The surface covered here is a mostly greasy patch on an acyl-CoA dehydrogenase family protein from Eubacteriales; the sequence shown may be just one domain of it. Target helices supply Met9, Ile10, Leu13, Phe17 and Ile46, and a neighbouring loop adds Gly47, Phe48, Gly59, Pro60 and Leu62. Charged target residues sit among them: Asp16, Glu21, Glu45 and Glu113 are acidic, and Lys42 is basic. A binder therefore has to fill greasy space and also answer the charges.

Target sequence: MQFTEDQQMIQQLARDFAESELAPIAAEIDQEERIPKEIIEKMAEIGFTALNVPEEYGGPGLDTVCKVLVVSELARQCASTAEVIAVHTLVNDIFLKHGTEAQKQKYLTAAVEGKIGAFALTEAGAGSDAAAAKTKAVV

The binder is a nanobody, a single antibody domain that makes contact mainly through three loops, CDR1 to CDR3. Numbering runs straight along each chain as shown, not by an antibody scheme.

Starting nanobody: QVQLVESGGGLVQAGGSLRLSCAASGITLDSAIMAWYRQDPGKQRALVARIRPLGRTTYDDSVKGRFTISRDNAKNTVHLQMNSLKPEDTAVYYCNAYNITTSEDYWGQGTQVTVSS

In silico complex, binder last:
């Protein structure tokens, strides 16, 4: 399957980020079961915390292929970080599909900015066996 | 050598429009946070608009709804569409590029925007 120029650019961006920022510390992230705050902030600034968020809630309006490419490239260097982003994206989807307008405005805006509380709820499960990982929806 | 070159500034009447352009060379813009800042004489530069690699934008409250930042990766350019201009929008406008992973920060030389009442 042939990716669009935008999809290829986004894939390369995620690959470069994972290689430069995640690979050197992946073992530490796994061992400490925590992503450094600085890394979360960089991911939020790039847009990785808003992969499925529409423009009306502050997201980039990306297609589903871009989401898969980003998560896949992050996983190549750090499975724990990729799982945290995937769970974060799932929580965003839950609010998009089931949230009231007030809930969506409040929680999706915060999620786009990478609010650490949402990640903290999943870190204990994400730093171990992926089959044992838990996901909690915050409503 | 990295260069950012702004263009499209000038004199315009209040209520009018201008489109600023920023052409980059020596750097690929599709992996950087691009921004426009403006500076009044004697003041510090202030953020006007930012566009992130995946397209997420941020605007200063004073320009929200009137200005639009956009990026053309094929032409390696960033634009600021400025509508409904006010005299208080008068400033030197600077293009900024920031690579998140390398922490490298680049600035253009600026372009003057003057809005007459």
């Amino acid at each position: 399957m042939q990716f669009t120029e935008d999809q290829q650019m986004i894939q390369q961006l995620a690959r470069d980020f994972a290689e430069s920022e995640l690979a050197p510390i992946a073992a530490e992230i796994d061992q400490e079961e925590r992503i450094p705050k600085e890394i979360i902030e960089k991911m939020a600034e790039i847009g990785f915390t808003a992969l499925n968020v529409p423009e009306e809630y502050g997201g980039p309006g990306l297609d589903t292929v871009c989401k898969v490419l980003v998560v896949s490239e992050l996983a190549r260097q750090c499975a724990s970080t990729a799982e945290v982003i995937a769970v974060h994206t799932l929580v965003n989807d839950i609010f998009l599909k089931h949230g009231t307008e007030a809930q969506k405005q409040k929680y999706l805006t915060a999620a786009v900015e990478g609010k650490i509380g949402a990640f903290a709820l999943t870190e204990a499960g994400a730093g171990s066996d992926a089959a044992a990982a838990k996901t909690k929806a915050v409503v | 050598q990295v260069q950012l070159v702004e263009s499209g500034g000038g004199l315009v009447q209040a209520g009018g429009s201008l489109r600023l352009s920023c052409a980059a060379s020596g750097i690929t813009l599709d992996s950087a946070i691009m921004a426009w800042y403006r500076q009044d004489p004697g003041k510090q530069r202030a953020l006007v608009a930012r566009i992130r690699p995946l397209g997420r934008t941020t605007y200063d409250d004073s320009v929200k709804g009137r200005f639009t930042i956009s990026r053309d990766n094929a032409k390696n350019t960033v634009h600021l569409q400025m509508n409904s201009l006010k005299p208080e929008d008068t400033a030197v406008y600077y293009c900024n590029a920031y690579n998140i992973t390398t922490s490298e920060d680049y600035w253009g030389q600026g372009t003057q925007v003057t809005v007459s009442s």

Everything below, structures and outcomes alike, is computed by a structure prediction model rather than measured, and real binding may differ.

In the starting design, CDR2 lies at the centre. Binder Leu54 packs among target Ile10, Leu13, Ile46, Gly47 and Phe48, and its backbone hydrogen-bonds to the backbone of Ile46. Binder Arg52 forms a salt bridge with target Glu45. Each mutant below is built on the current lead and compared with it.

## Mutant 1: p.Ile33Asn, p.Leu54Trp

Ile33, in CDR1, packs on target Glu45. Leu54 is the central CDR2 residue just described. One mutation swaps a greasy side chain for a polar amide, and the other puts a large aromatic in place of a mid-sized aliphatic.

Predicted affinity decreases sharply, and the starting design remains the current lead. The model no longer places the binder with confidence, so there are no new contacts to read. Trp54 may simply be too bulky for the space Leu54 fills, but the pair can't be separated here.

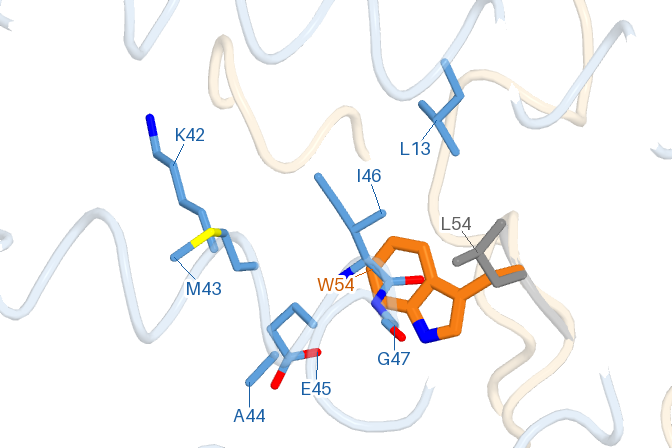
Close-up of p.Leu54Trp laid onto the earlier design's pose, with the old side chain in gray, the new one in orange and target residues Leu13, Lys42 to Gly47 in blue. These views use one predicted model apiece and draw its polar contacts as dashes; a bond that most other predictions lack is treated as absent in the text.

## Mutant 2: p.Thr101Val

Thr101 is in CDR3, where it makes only light contact with target Ser20 and Glu21. Valine is close to it in size but has a methyl group instead of the hydroxyl.

Predicted affinity increases, and this mutant becomes the current lead. Val101 still touches Ser20 and Glu21 lightly and now reaches Phe17 as well. Elsewhere, binder Arg56 gains a salt bridge with target Glu45. A greasier side chain probably suits the neighbourhood of Phe17, though the contact is slim.

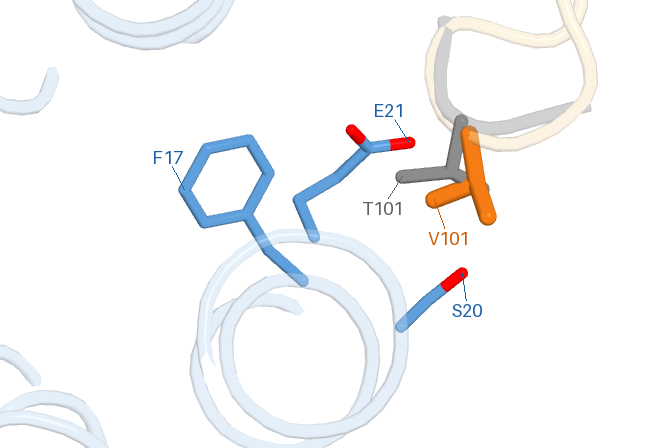
Close-up of p.Thr101Val near target residues Phe17, Ser20 and Glu21.

## Mutant 3: p.Asp30Tyr, p.Ser103Asn

Asp30, in CDR1, packs on target Met9. Ser103, in CDR3, just grazes target Lys42. The first mutation trades a small acid for a large aromatic, and the second lengthens a short polar side chain.

Predicted affinity increases, and the double mutant is the new current lead. Tyr30 covers Gln12 and Leu13 as well as Met9, while Asn103 hydrogen-bonds to Lys42. Binder Ile33 loses its packing on Glu45. The broad ring of Tyr30 likely covers this greasy stretch better than a charged Asp does, but the two mutations arrive together and share the credit.

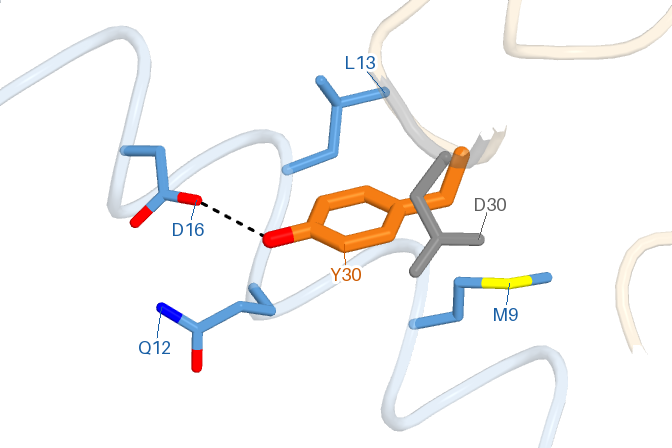
Close-up of p.Asp30Tyr, with the old binder laid onto the new pose, near target residues Met9, Gln12, Leu13 and Asp16.

## Mutant 4: p.Ser31Arg, p.Ile33Thr, p.Gly55Pro, p.Ile100Val

In CDR1, Ser31 brushes target Leu13 and Ile33 brushes Glu45. Gly55, in CDR2, has no steady target contact. Ile100, in CDR3, packs on Lys42, Glu45 and Ile46 and makes a backbone hydrogen bond to Lys42.

Predicted affinity increases, and all four mutations carry forward in the new current lead. Arg31 forms a salt bridge with Asp16, Thr33 hydrogen-bonds to Glu45, and Pro55 packs on Pro60. Val100 keeps the packing of Ile100 but not its backbone hydrogen bond. Binder Arg56 switches its salt bridge from Glu45 to Glu113, and Val101 loses Phe17. The new pairing of opposite charges at Asp16 is a plausible contributor, but no single mutation can be credited.

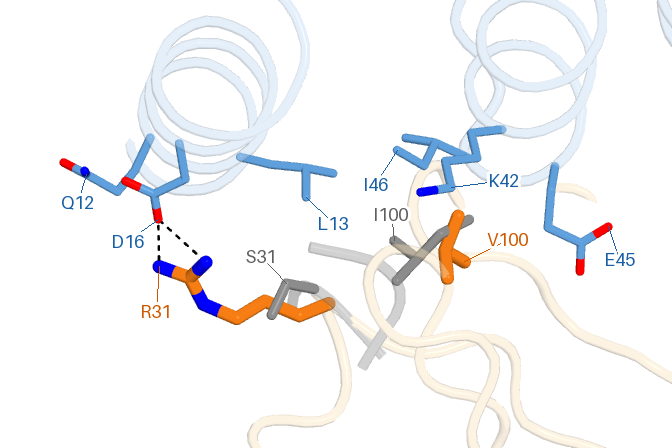
Close-up of p.Ile100Val and p.Ser31Arg near target residues Gln12, Leu13, Asp16, Lys42, Glu45 and Ile46.

## Mutant 5: p.Tyr30Phe, p.Pro53Phe, p.Tyr98Lys, p.Asn103Glu

Tyr30 packs on target Met9 and Leu13, and Pro53, in CDR2, packs on Ile46. The two CDR3 residues have lighter roles: Tyr98 grazes Glu45, and Asn103 grazes Glu38 and Lys42.

Predicted affinity decreases sharply, so the current lead stands. Confidence in the binder's placement is lost, and with it any view of new contacts. Phe53 is much larger than proline and may crowd the surface at Ile46, but with four simultaneous mutations that is only one candidate.

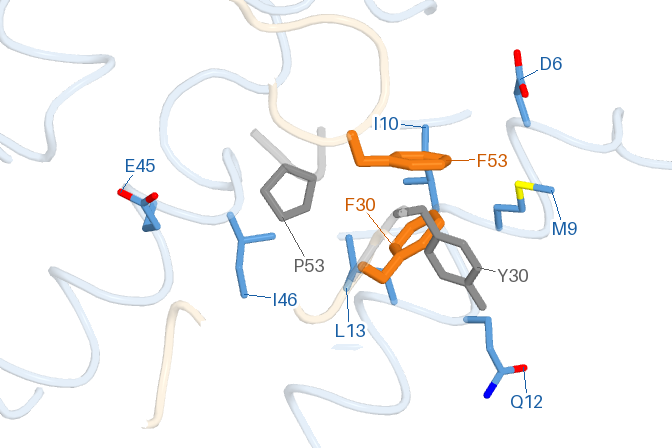
Close-up of p.Tyr30Phe and p.Pro53Phe, laid onto the earlier design's pose, near target residues Asp6, Met9, Ile10, Gln12, Leu13, Glu45 and Ile46.

## Mutant 6: p.Arg31Asn, p.Pro53Met

Arg31 holds its salt bridge with target Asp16, and Pro53 packs on Ile46. Asparagine is shorter and uncharged; methionine is longer and more flexible than proline.

Predicted affinity decreases sharply, and the current lead is unchanged. Asn31 only grazes Leu13 and Asp16, while Met53 packs on both Leu13 and Ile46. Tyr30 picks up a hydrogen bond to Asp16. Arg56 loses its salt bridge with Glu113, and its side chain hydrogen-bonds to the backbone of Glu45 instead. Losing the positive charge opposite Asp16 is a likely part of the cost, though Met53 may share the blame.

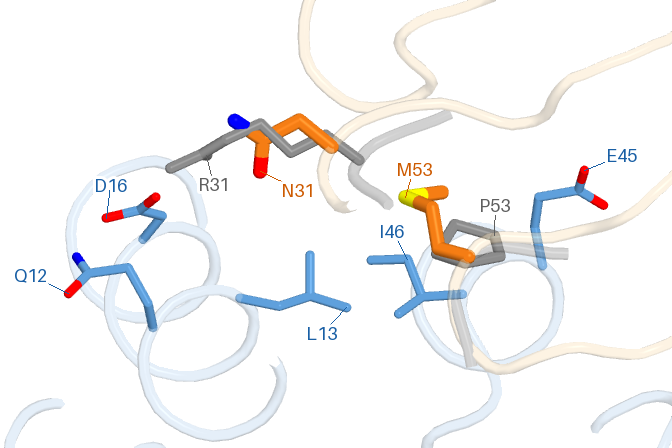
Close-up of p.Pro53Met and p.Arg31Asn near target residues Gln12, Leu13, Asp16, Glu45 and Ile46.

## Mutant 7: p.Pro53Arg, p.Val100Thr

Both old residues lie against target Ile46. Pro53 packs there from CDR2, and Val100 packs there from CDR3 while also covering Lys42 and Glu45.

Predicted affinity decreases sharply, and the current lead holds. The model gives no trustworthy placement for this mutant. Both mutations bring polarity to a greasy spot beside Ile46, which may be the problem, but neither is tested alone.

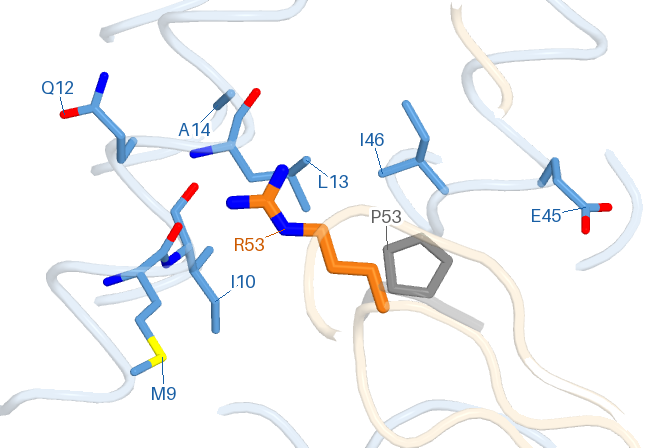
Close-up of p.Pro53Arg, laid onto the earlier design's pose, near target residues Met9, Ile10, Gln12, Leu13, Ala14, Glu45 and Ile46.

## Mutant 8: p.Ala32Tyr, p.Glu104Asp

Neither Ala32, in CDR1, nor Glu104, in CDR3, has a steady contact with the target. The first mutation adds a large aromatic, and the second shortens an acid while keeping its charge.

Predicted affinity increases, and this becomes the current lead. Yet Tyr32 and Asp104 don't steadily touch the target either. Val101 regains packing on Phe17 but loses a backbone hydrogen bond to Lys42, and Leu54 loses Pro60. These contacts don't explain the gain.

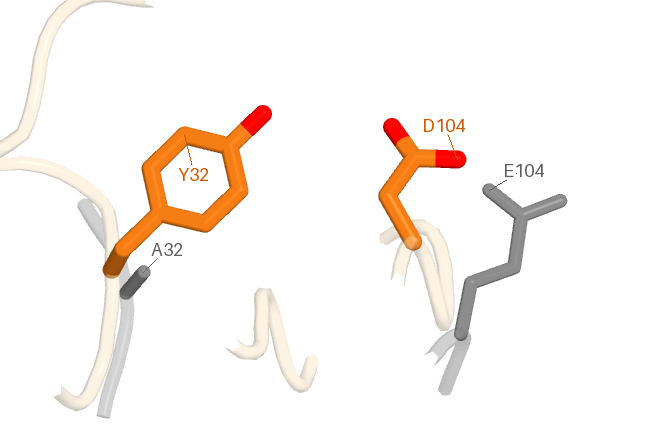
Close-up of p.Ala32Tyr and p.Glu104Asp, with no target residue close enough to be drawn.

## Mutant 9: p.Tyr30Leu

Tyr30 packs on target Met9, Gln12 and Leu13. Leucine is also greasy, but smaller and not aromatic.

Predicted affinity stays about the same, so the current lead keeps Tyr30. Leu30 holds on to Met9 alone, while neighbouring Arg31 now packs on Leu13. That partial replacement may be why the change is neutral.

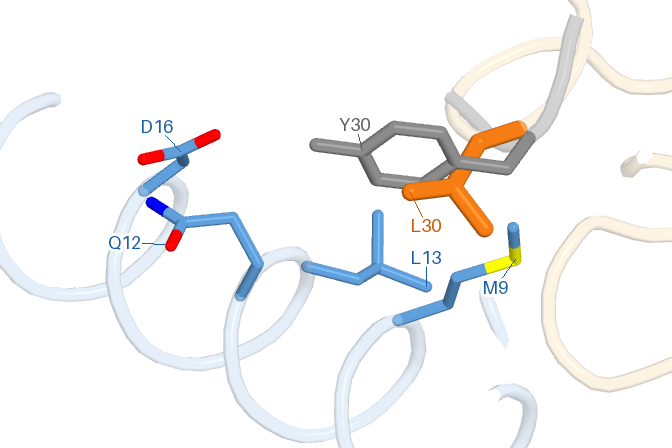
Close-up of p.Tyr30Leu near target residues Met9, Gln12, Leu13 and Asp16.

## Mutant 10: p.Tyr30Arg, p.Leu54Pro, p.Val100Ala, p.Val101Thr

Tyr30 covers target Met9, Gln12 and Leu13. Leu54 packs among Ile10, Ile46, Gly47, Phe48 and Leu62 and keeps its backbone pairing with Ile46. Val100 sits on Lys42, Glu45 and Ile46, and Val101 on Phe17 and Glu21.

Predicted affinity decreases sharply, and the current lead is retained. No confident arrangement emerges. All four mutations cut back or polarise greasy side chains that touch the target, a likely shared weakness, but their separate costs are unknown.

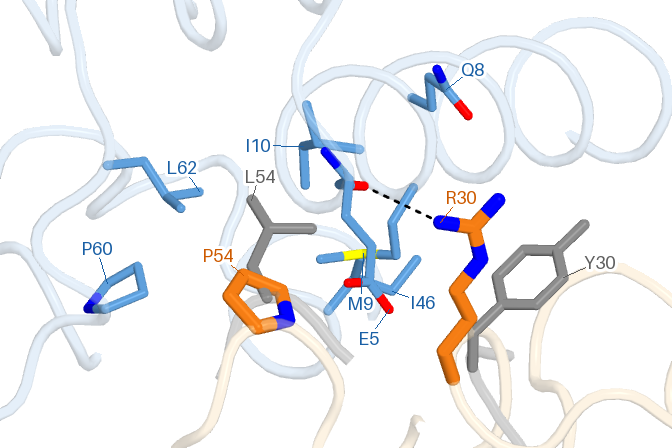
Close-up of p.Leu54Pro and p.Tyr30Arg near target residues Glu5, Gln8, Met9, Ile10, Ile46, Pro60 and Leu62.

## Mutant 11: p.Arg31Phe, p.Arg56Tyr

Arg31 forms a salt bridge with target Asp16. Arg56, in CDR2, forms one with Glu113 and packs on Gly59, Pro60 and Val112. Both mutations replace a positive charge with an aromatic ring.

Predicted affinity decreases sharply, leaving the current lead in place. Contact isn't scarce: Phe31 packs on Leu13, Asp16 and Phe17, and Tyr56 adds Gly47 to the old packing. However, Pro55 loses Pro60 and Val101 loses Phe17. As in mutant 6, the missing charge opposite Asp16 is a reasonable suspect, with Tyr56 a possible accomplice.

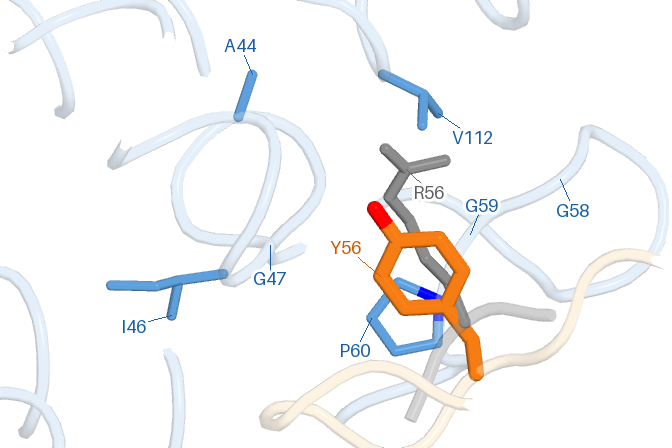
Close-up of p.Arg56Tyr near target residues Ala44, Ile46, Gly47, Gly58, Gly59, Pro60 and Val112.

## Mutant 12: p.Pro55Val

Pro55 packs on target Pro60. Valine is similarly greasy but lacks proline's ring.

Predicted affinity decreases, and the current lead keeps its proline. Val55 only skims Pro60. With a single mutation, the drop belongs to this position, and the weakened greasy contact is the likely reason.

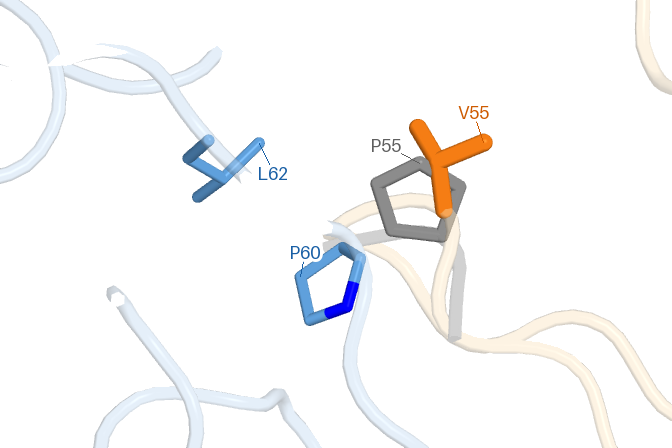
Close-up of p.Pro55Val near target residues Pro60 and Leu62.

## Mutant 13: p.Arg56Tyr, p.Val100Glu

Arg56 again starts with its salt bridge to target Glu113 and its packing on Gly59, Pro60 and Val112. Val100 packs on Lys42, Glu45 and Ile46.

Predicted affinity decreases sharply, and the current lead survives. Tyr56 packs much as in mutant 11, and Pro55 again loses Pro60. Glu100 keeps only Glu45, a residue of the same charge. That repulsion probably hurts, although Tyr56 is present in both losing pairs and can't be cleared.

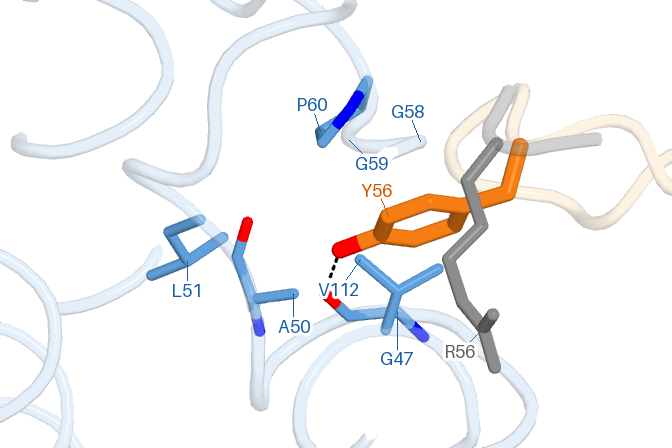
Close-up of p.Arg56Tyr near target residues Gly47, Ala50, Leu51, Gly58, Gly59, Pro60 and Val112.

## Mutant 14: p.Leu54Tyr

Leu54 remains the central CDR2 contact, packed among target Ile10, Ile46, Gly47, Phe48 and Leu62. Tyrosine brings a larger ring and a hydroxyl.

Predicted affinity decreases sharply, and the current lead stays. The binder's placement becomes uncertain. The extra bulk is the likeliest difficulty, and here no other mutation confuses the result.

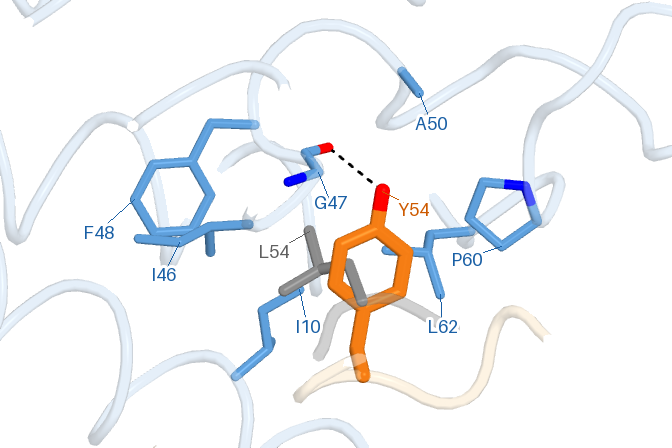
Close-up of p.Leu54Tyr near target residues Ile10, Ile46, Gly47, Phe48, Ala50, Pro60 and Leu62.

## Mutant 15: p.Leu29Ile, p.Arg56Ile

Leu29, in CDR1, has no steady target contact. Arg56 has its salt bridge with target Glu113 and its packing on Gly59, Pro60 and Val112. Isoleucine at 56 gives up the charge for a compact greasy side chain.

Predicted affinity increases, and both mutations enter the current lead. Ile29 still makes no steady contact; Ile56 keeps Gly59 and Pro60. Around them the charges regroup: Arg52 moves its salt bridge from Glu45 to Glu113 and hydrogen-bonds through its side chain to the backbone of Ala44, while Arg50 pairs with Glu45. Tyr30 loses Leu13. Both acids thus remain answered, which may explain why losing Arg56 is tolerated.

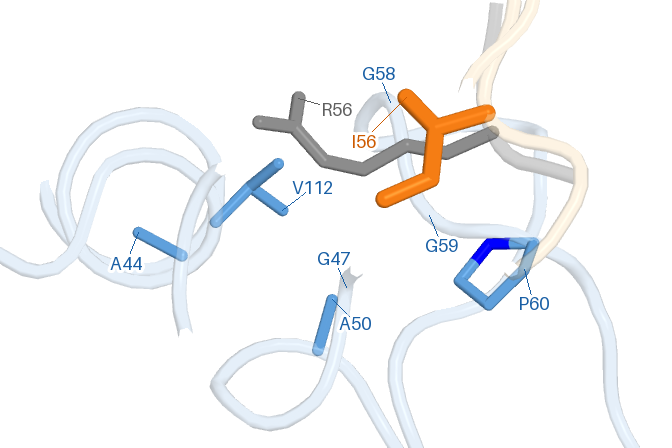
Close-up of p.Arg56Ile near target residues Ala44, Gly47, Ala50, Gly58, Gly59, Pro60 and Val112.

## Mutant 16: p.Leu54Asp

Leu54 has the same greasy surroundings and backbone pairing as before. Aspartate is smaller and negatively charged.

Predicted affinity decreases sharply, so the current lead is kept. The model finds no confident placement. A charge among target Ile10, Ile46, Phe48 and Leu62 is a likely mismatch.

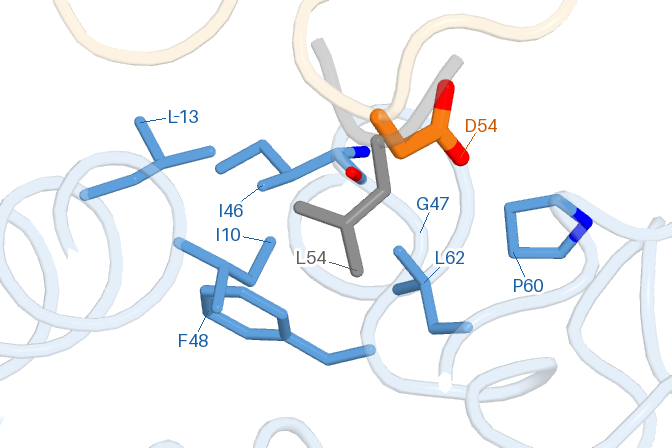
Close-up of p.Leu54Asp near target residues Ile10, Leu13, Ile46, Gly47, Phe48, Pro60 and Leu62.

## Mutant 17: p.Leu54Trp

This mutation, paired with p.Ile33Asn in mutant 1, now stands alone. It replaces the same Leu54, with its packing and backbone pairing intact.

Predicted affinity decreases sharply, and the current lead is unchanged. This time the pose can be read: Trp54 keeps the backbone hydrogen bond to Ile46 but packs on Asp6, Met9, Ile10, Pro60, Leu62 and Cys66, giving up Gly47 and Phe48. Tyr30 and Pro53 both gain Leu13. More contacts don't rescue it; the indole is probably too large for leucine's place.

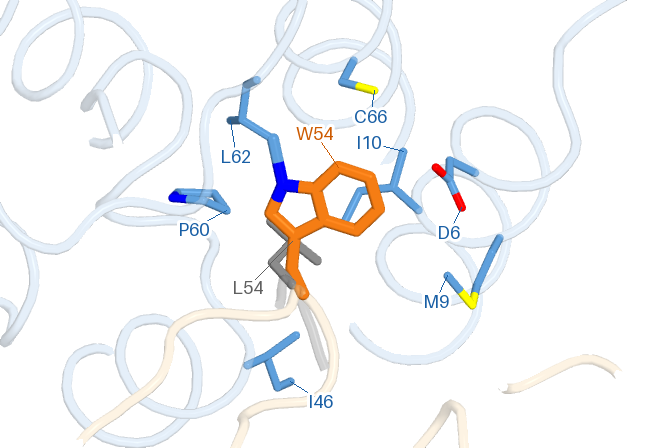
Close-up of p.Leu54Trp near target residues Asp6, Met9, Ile10, Ile46, Pro60, Leu62 and Cys66.

## The overall best

The best design is the lead set by mutant 15. Its predicted affinity is far higher than that of the starting nanobody, and its modelled interface is confident.

Final nanobody: QVQLVESGGGLVQAGGSLRLSCAASGITIYRYTMAWYRQDPGKQRALVARIRPLPITTYDDSVKGRFTISRDNAKNTVHLQMNSLKPEDTAVYYCNAYNVVTNDDYWGQGTQVTVSS

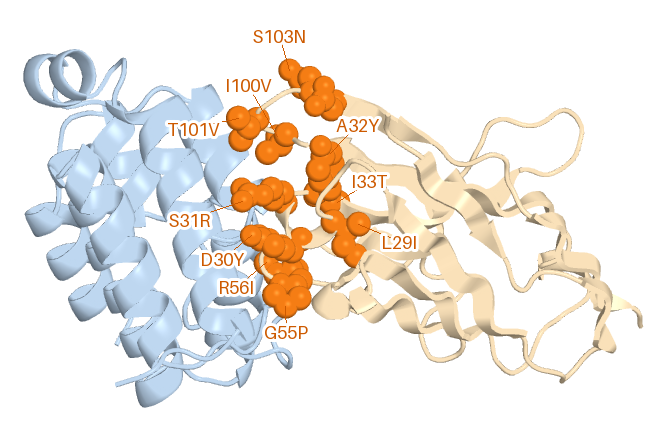
The whole final complex, with the target in pale blue, the binder in pale orange and the side chains that differ from the start as orange spheres.

## What this target wants from a binder

The predictions favor leucine at binder position 54 above all. Tyr, Asp and Trp each fail there alone, so the site appears to want a mid-sized, uncharged, greasy side chain. Nearby, Pro55 suits target Pro60 better than valine does. Pro53 is best left alone, since Phe, Met and Arg all appear in losing mutants, though never by themselves.

Charge matters at the edges. Arg31 opposite target Asp16 looks valuable, as both mutants that remove it fall sharply, each with a second mutation. Arg50 and Arg52 answer Glu45 and Glu113 in the final model, but neither is ever varied. Thr33 adds a hydrogen bond to Glu45.

In CDR3, small greasy side chains look best: Val100 against Ile46 and Val101 against Phe17. Thr, Ala and Glu at 100 all occur in losing combinations, and an acid near Glu45 is a sensible thing to avoid. Position 30 is more forgiving, with Tyr and Leu about equal. At 56, isoleucine appears in a winning pair and tyrosine in two losing ones, so compact and greasy is the safer choice, but not a proven one.